The target is a Rap1a immunity protein domain-containing protein from Chromatiaceae.

Target sequence: MSVLRLPAMSLTAFFAAAVYALPASALQESNFNYETTEDLYQVCSVDPKEESSLPAVYACRAFIEATVQYHDAISDRKSMKRLICYPKGATIEGARTLFLDWARKNAANAQRMQEMPVVGLVRALAEKHPCK

Starting binder sequence: SSILEELEKFINSLIDKATSKEDLTALQYIMQAYHNLKYAYEDTKKKGKIDKKLIKEVKRIIKRKVKKHSEKGYTEKVFKILQ

A model of the two together, with the target as the first chain:
Amino acid sequence: MSVLRLPAMSLTAFFAAAVYALPASALQESNFNYETTEDLYQVCSVDPKEESSLPAVYACRAFIEATVQYHDAISDRKSMKRLICYPKGATIEGARTLFLDWARKNAANAQRMQEMPVVGLVRALAEKHPCK
Amino acid sequence: SSILEELEKFINSLIDKATSKEDLTALQYIMQAYHNLKYAYEDTKKKGKIDKKLIKEVKRIIKRKVKKHSEKGYTEKVFKILQ
Repeated sequence: MSVLRLPAMSLTAFFAAAVYALPASALQESNFNYETTEDLYQVCSVDPKEESSLPAVYACRAFIEATVQYHDAISDRKSMKRLICYPKGATIEGARTLFLDWARKNAANAQRMQEMPVVGLVRALAEKHPCK
Repeated sequence: SSILEELEKFINSLIDKATSKEDLTALQYIMQAYHNLKYAYEDTKKKGKIDKKLIKEVKRIIKRKVKKHSEKGYTEKVFKILQ
């Protein structure tokens, strides 16, 4: 009687543990709609070392670079107050890291995470690099 | 002209003319399209040959975002450039 139970319990525990080990890689196609800051967080959170993640890696970098260039171009043109004052040598990868750190800290704040992606990104960058 | 050159020309034309919220939103996503493809082409070139399967997937993601966020006229022009 006891021998028949041990194999089943071991197999069940093994498969359950494997399921729990793979939580954060589930990028959904709808995340590329970029409706919310949560969508951007998911796209930017992919492992850049995984070749299958390259489209998301490029999408993340492209969003950040376009936002930074847009903010700079608009701020310079017409007396618009700058929200972000980057240090010399700031990089797009540095901005990605700042956004990911900010998003992790704000992950439970549904109101912030449901805002437009550009709002979440600007909040993250302006918090670290405010203007005086 | 290359895809990147055509996107750059489109961006430059919009920067000078964009006044509405809809124009400025489209501009942001078209700038994303430019950088997204530039990253993909540069990384593929580092490997010594163009990865056509990767470029196709990147274009698909760009088309999805532009269609979601841009008016039909902008979307149609971007789709034509990405052919």

All structures and outcomes here are computed predictions; nothing was measured.

## Mutant 1: Gln32→Ile

Gln32, on the binder's second helix, lies against the target's Phe63 and Ala66. Isoleucine here is predicted to improve binding, and this mutant replaces the starting design as the reference. Ile32 keeps both partners, and a hydrocarbon side chain probably suits this nonpolar patch better than an amide. Nearby, binder Asn36 gains a hydrogen bond to the backbone of target Ala59, while binder Gln28 loses one to target Thr67.

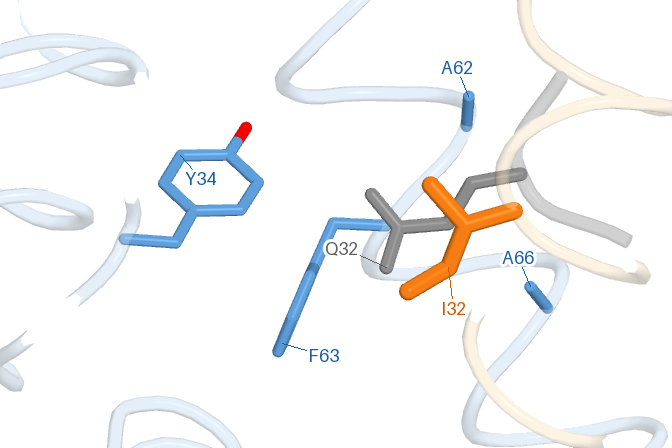
Gln32→Ile, with the old side chain in gray, the new one in orange, and target Tyr34, Ala62, Phe63 and Ala66 in blue. Throughout, dashed lines are the polar contacts of just the one model drawn; the description keeps to bonds found in a majority of the models.

## Mutant 2: Asn36→Leu

One turn along, binder Asn36 makes that backbone hydrogen bond and touches target Ala62. The leucine mutant is strongly disfavored by the calculation. It cannot be placed reliably on the target, so there are no new contacts to read. Losing the amide's hydrogen bond with nothing to compensate may be the problem, though that does not show the position has to be polar.

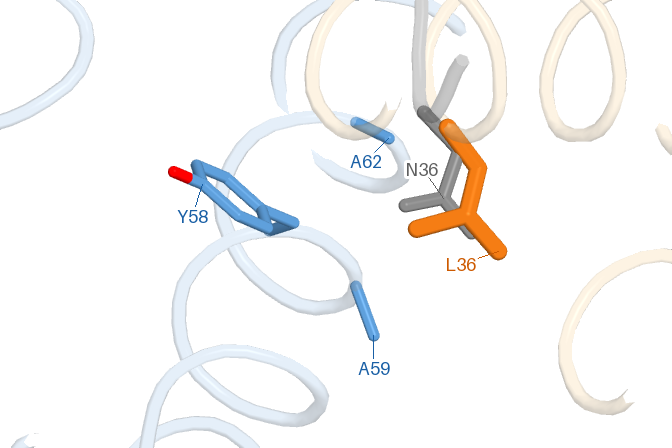
Asn36→Leu beside target Tyr58, Ala59 and Ala62.

## Mutant 3: Ile32→Leu

This edit swaps binder Ile32, resting on target Phe63 and Ala66, for its isomer. Predicted affinity is far lower, and the binding mode becomes uncertain. Hydrophobicity alone evidently does not explain the earlier gain; where the side chain branches probably matters for the fit.

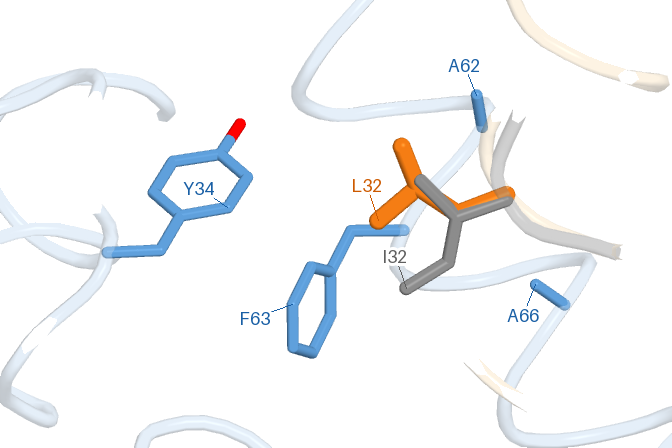
Ile32→Leu with target Tyr34, Ala62, Phe63 and Ala66.

## Mutant 4: Ile15→Asp

On the binder's first helix, Ile15 contacts target Ala73, and its backbone hydrogen-bonds to target Arg77. Aspartate is predicted to impair binding. It does form a salt bridge with Arg77, but the Ala73 contact goes, as does that between binder Leu24 and target Tyr70. An ion pair must compete with water and may not repay the lost nonpolar packing.

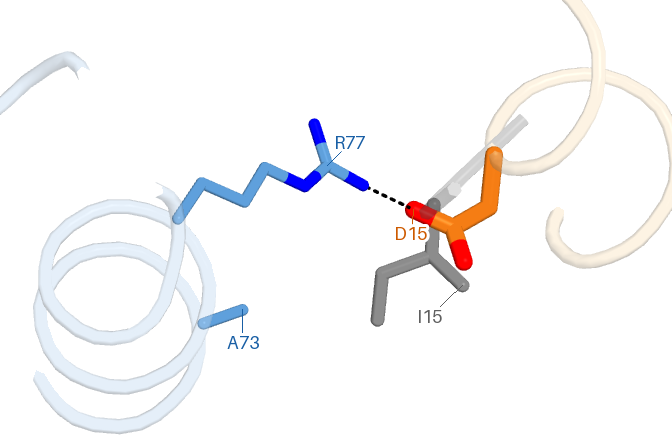
Ile15→Asp near target Ala73 and Arg77.

## Mutant 5: Ala40→Pro and Glu57→Thr

Binder Ala40, on the second helix, sits against target Tyr58, and binder Glu57, on the third, against target Pro55. The double mutant is expected to be a much weaker binder, and no dependable complex emerges. Proline is the natural suspect, since it lacks the amide hydrogen that a helix needs, but the two edits are not separated.

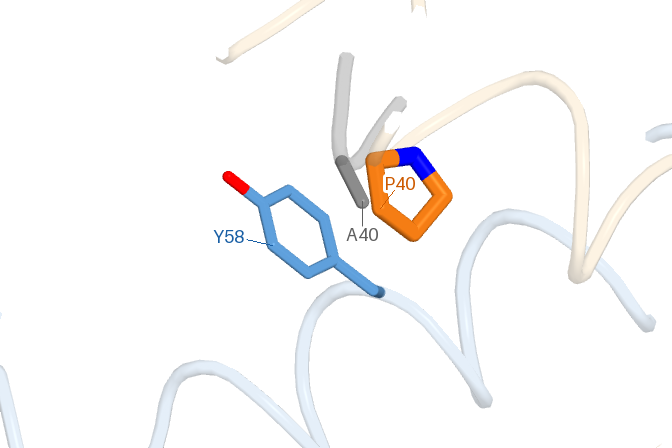
Ala40→Pro next to target Tyr58.

## Mutant 6: Arg64→Ala

From the binder's third helix, Arg64 lies along target Glu29, forms a salt bridge with it, and hydrogen-bonds to target Asn33. Cutting it back to alanine is predicted to diminish binding sharply. The binder no longer docks convincingly, which suggests that these polar links, impossible for a methyl group, help hold the helix in position.

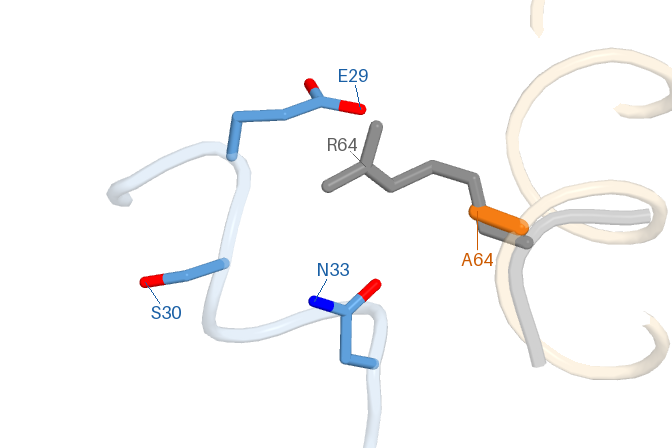
Arg64→Ala with target Glu29, Ser30 and Asn33.

## Mutant 7: Ala40→Leu and Lys47→Asp

Both edits fall on the binder's second helix, where Ala40 meets target Tyr58 and Lys47 only grazes target Glu51 and Leu54. The calculation heavily disfavors the pair and leaves the binder's placement unresolved. Leucine may crowd Tyr58, or aspartate may repel Glu51. Both mutants that replace Ala40 fare poorly, but each carries another edit.

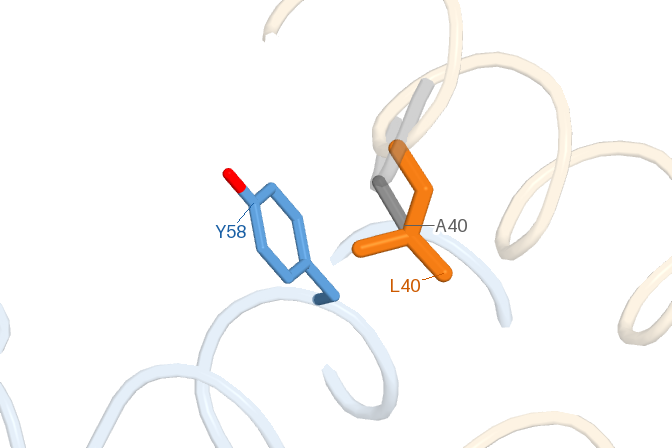
Ala40→Leu beside target Tyr58.

## Mutant 8: Lys65→Met

Lys65, on the binder's third helix, leans on two target aromatics, Phe32 and Tyr34. Methionine is predicted to boost binding greatly, and it joins Ile32 in the reference. Met65 retains only the Tyr34 contact, so the likely benefit is having a flexible, uncharged chain on a nonpolar surface. Binder Tyr29, Ile32 and Asn36 also gain packing with target Phe63, Ala62 and Ala59, respectively, while binder Leu24 loses target Tyr70 and binder Val58 loses target Tyr58.

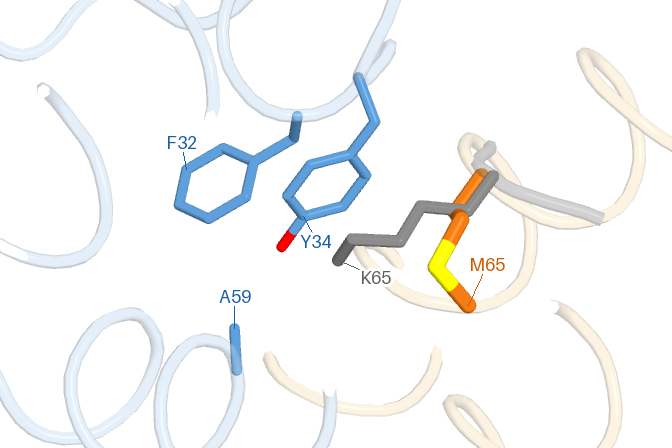
Lys65→Met with target Phe32, Tyr34 and Ala59.

## Mutant 9: Leu54→Val and Val58→Arg

On the third helix, the binder's Leu54 nestles against the target's Leu54, Pro55 and Tyr58, and the binder's Val58 touches that same proline. With both edits, predicted affinity is much lower. Val54 makes no consistent contact, Arg58 still reaches Pro55, and binder Asn36 loses its hydrogen bond to the target backbone. Valine may be too short, and arginine brings charge to a nonpolar spot; either could contribute.

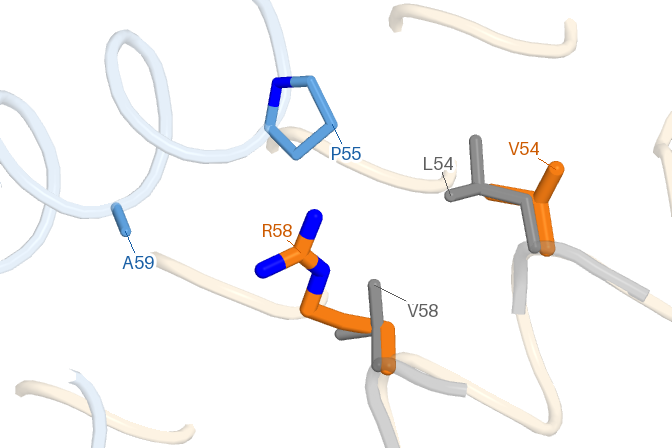
Leu54→Val and Val58→Arg near target Pro55 and Ala59, with the old binder superimposed on the new pose.

## Mutant 10: Ile32→Tyr and Tyr39→Asp

Binder Ile32 now covers target Ala62, Phe63 and Ala66. Two turns along, binder Tyr39 lies over target Tyr58, Arg61 and Ala62 and hydrogen-bonds to Glu65. Together the edits are predicted to impair binding severely. The binder shifts: its Tyr32 meets target Glu65, Ala66 and Gln69, its Asp39 forms a salt bridge with Arg61, and its His35 loses packing against the target. The bulky ring at position 32 may push the helix out of register, though the aspartate could share the blame.

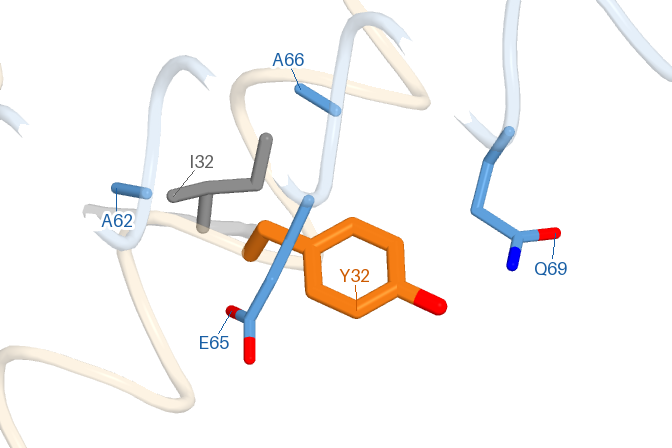
Ile32→Tyr with target Ala62, Glu65, Ala66 and Gln69, the old binder overlaid on the new pose.

## Mutant 11: His35→Phe

His35, on the binder's second helix, rests on target Ala62, Glu65 and Ala66 and hydrogen-bonds to Gln69. Phenylalanine leaves predicted affinity about the same, and the reference keeps histidine. The new ring touches all the same residues without the hydrogen bond, so covering this surface seems to matter more than the ring's polarity.

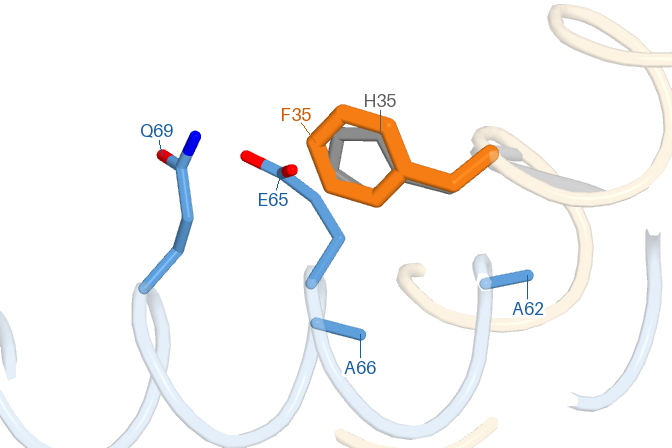
His35→Phe against target Ala62, Glu65, Ala66 and Gln69.

## Mutant 12: Leu54→Ala

Here binder Leu54, in contact with target Leu54, Pro55 and Tyr58, is edited alone. The mutant is expected to be a far weaker binder. Alanine keeps no stable hold on the target, which suggests that this patch needs leucine's reach. It also makes the valine a more plausible cause of the loss in mutant 9.

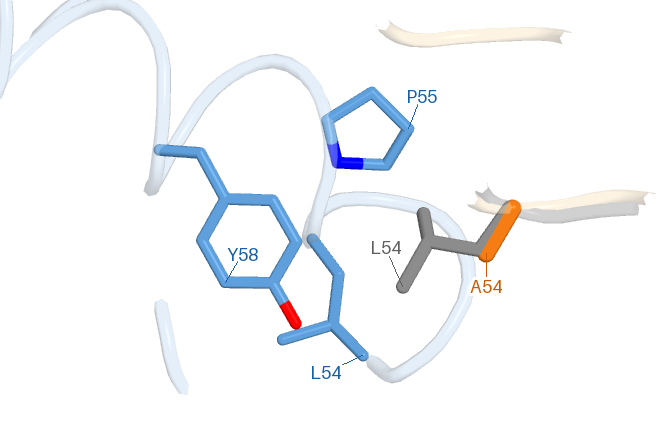
Binder Leu54→Ala facing target Leu54, Pro55 and Tyr58.

## Mutant 13: Ile15→Val

In the current reference, Ile15 on the binder's first helix only brushes target Arg77. The calculation has no real preference between it and valine, so isoleucine stays. Val15 makes the same glancing contact. This peripheral site seems to tolerate a smaller nonpolar residue, although aspartate is disfavored on the earlier reference.

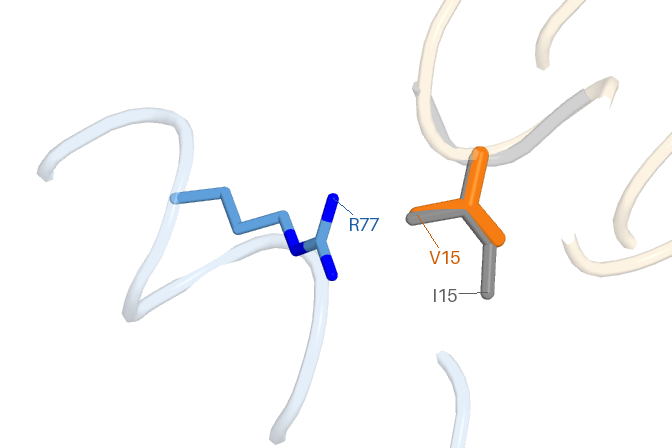
Ile15→Val near target Arg77.

## Mutant 14: Ile61→Tyr

Ile61, on the binder's third helix, contacts target Phe32 and Pro55. Tyrosine is predicted to diminish binding. It keeps both partners and adds packing and a hydrogen bond with target Glu29, so the contacts do not explain the loss. Conceivably it disturbs the pairing of Glu29 with the binder's arginines.

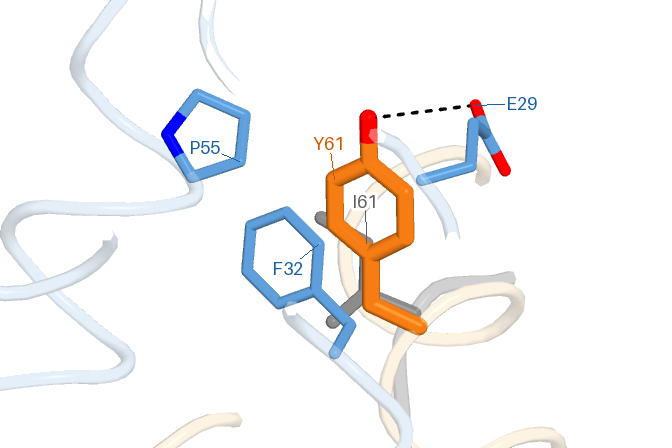
Ile61→Tyr with target Glu29, Phe32 and Pro55.

## Mutant 15: Tyr39→Asn

This second-helix edit replaces the binder tyrosine that spans target Tyr58, Arg61 and Ala62 and hydrogen-bonds to Glu65. Predicted binding is essentially unchanged, and the reference stands. Asn39 preserves the bond to Glu65 but gives up the ring's packing, and binder Asn36 and Val58 also shed contacts. The hydrogen bond may be what counts here, which would fit its absence with aspartate in mutant 10.

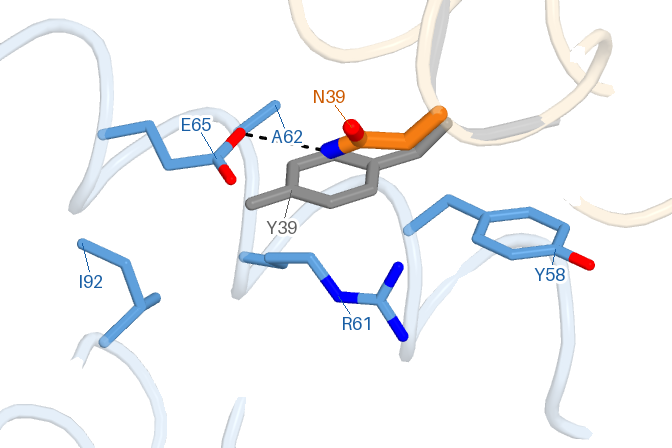
Tyr39→Asn among target Tyr58, Arg61, Ala62, Glu65 and Ile92.

## Mutant 16: Val58→Leu and Met65→Ile

On the binder's third helix, Val58 touches target Pro55 and Met65 touches target Tyr34. The combination is strongly disfavored by the calculation. Both contacts survive, and Leu58 even adds target Tyr58, but binder Tyr29, Ile32 and Asn36 lose the packing that arrived with Met65. Altered shapes on the third helix may unseat the second, though neither edit can be singled out.

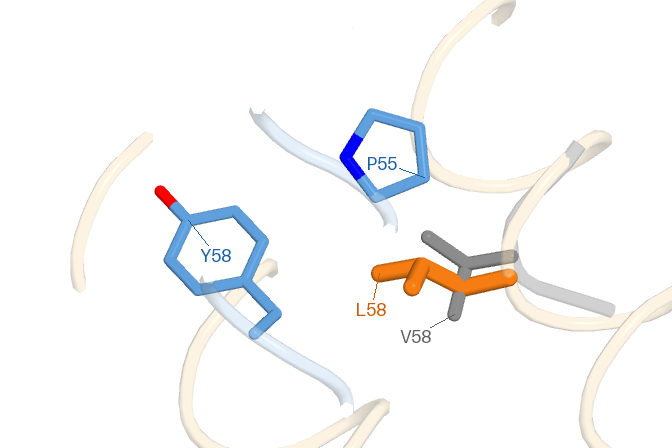
Binder Val58→Leu beside target Pro55 and Tyr58.

## Mutant 17: Met31→Ile

Met31 extends from the binder's second helix to target Gln69 and Tyr70. Predicted affinity is lower with isoleucine. The new residue touches target Ala66 instead, probably because a shorter, branched chain cannot span the distance to methionine's partners.

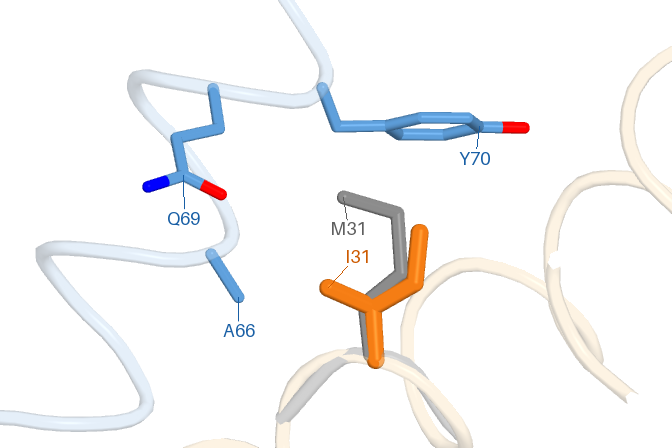
Met31→Ile with target Ala66, Gln69 and Tyr70.

## Mutant 18: Gln28→Trp and Lys47→Leu

Toward opposite ends of the binder's second helix, Gln28 contacts target Val118, and Lys47 skims target Leu54 and Tyr58. This mutant is expected to be a weaker binder. Trp28 lies against target Thr67, Tyr70 and Val118 and hydrogen-bonds to Thr67, while Leu47 has no persistent partner. The contacts offer no clear explanation, and the cost could come from either edit.

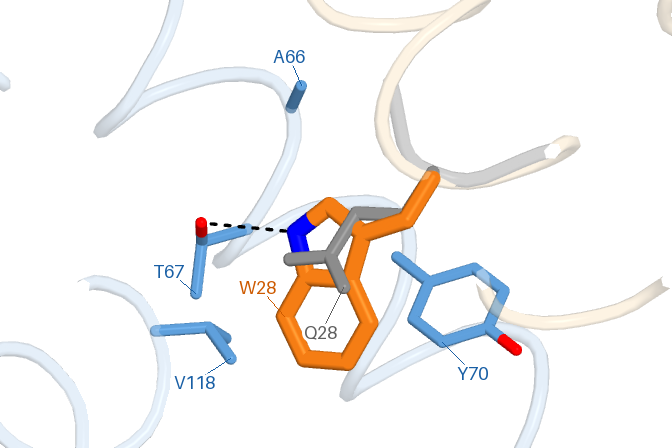
Gln28→Trp near target Ala66, Thr67, Tyr70 and Val118.

## Mutant 19: Gln28→Leu and Asn36→Phe

On the same helix, binder Gln28 touches target Val118, while binder Asn36 sits among target Tyr58, Ala59 and Ala62, hydrogen-bonded to the Ala59 backbone. The two edits are predicted to improve binding, and both enter the reference. Leu28 adds target Tyr70; Phe36 gives up the hydrogen bond but keeps its neighbors and extends to target Pro55. Binder Leu24 and Tyr29 gain hydrogen bonds, though some packing is lost, including that of binder Ala40 with target Tyr58.

Broader nonpolar coverage is the likely reason. A flat ring at position 36 may repay the lost bond where leucine does not, but neither edit is tested alone.

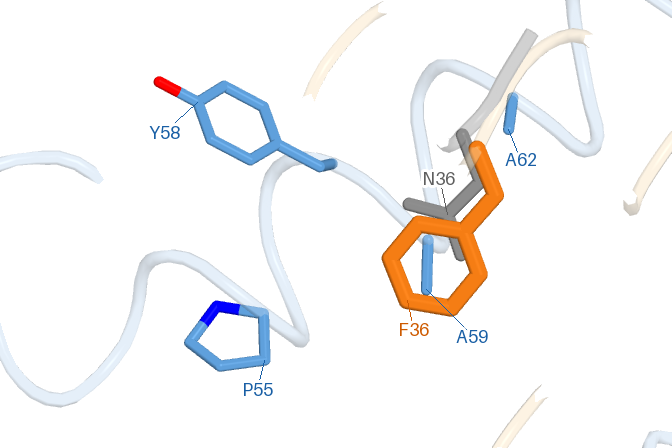
Asn36→Phe with target Pro55, Tyr58, Ala59 and Ala62.

## The resulting design

Mutant 19 is the best overall. It carries Gln28→Leu, Gln32→Ile, Asn36→Phe and Lys65→Met, its interface is modelled with confidence, and its predicted affinity is far higher than that of the starting binder.

Final sequence: SSILEELEKFINSLIDKATSKEDLTALLYIMIAYHFLKYAYEDTKKKGKIDKKLIKEVKRIIKRMVKKHSEKGYTEKVFKILQ

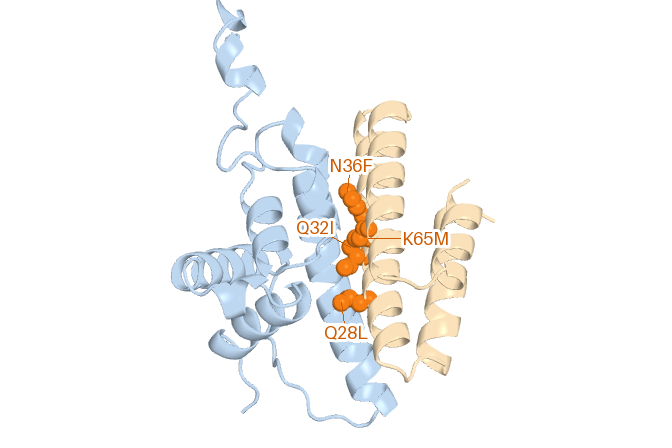
The whole final complex, with the target in pale blue, the binder in pale orange, and side chains that differ from the start as orange spheres.

## What this target wants

The predictions favor a binder whose second helix lays well-fitted nonpolar side chains along the target surface from Pro55 to Tyr70. Isoleucine is preferred at binder position 32 and methionine at 31, and Leu28 and Phe36 are favored as a pair. Position 35 accepts either histidine or phenylalanine, and position 39 either tyrosine or asparagine, both of which hydrogen-bond to target Glu65.

On the binder's third helix, the predictions favor Leu54 reaching target Pro55, Ile61 against target Phe32, an uncharged Met65 on target Tyr34, and Arg64 paired with target Glu29.

They argue against shortening binder Leu54 or Arg64, and against aspartate at 15 or tyrosine at 61. On the weaker evidence of double mutants, binder Ala40 and Val58 are best left small. Leucine is strongly disfavored as a single edit at both 32 and 36, so simply adding hydrophobicity is not enough: the predicted gains come where a nonpolar side chain also appears to fit the surface in shape and reach.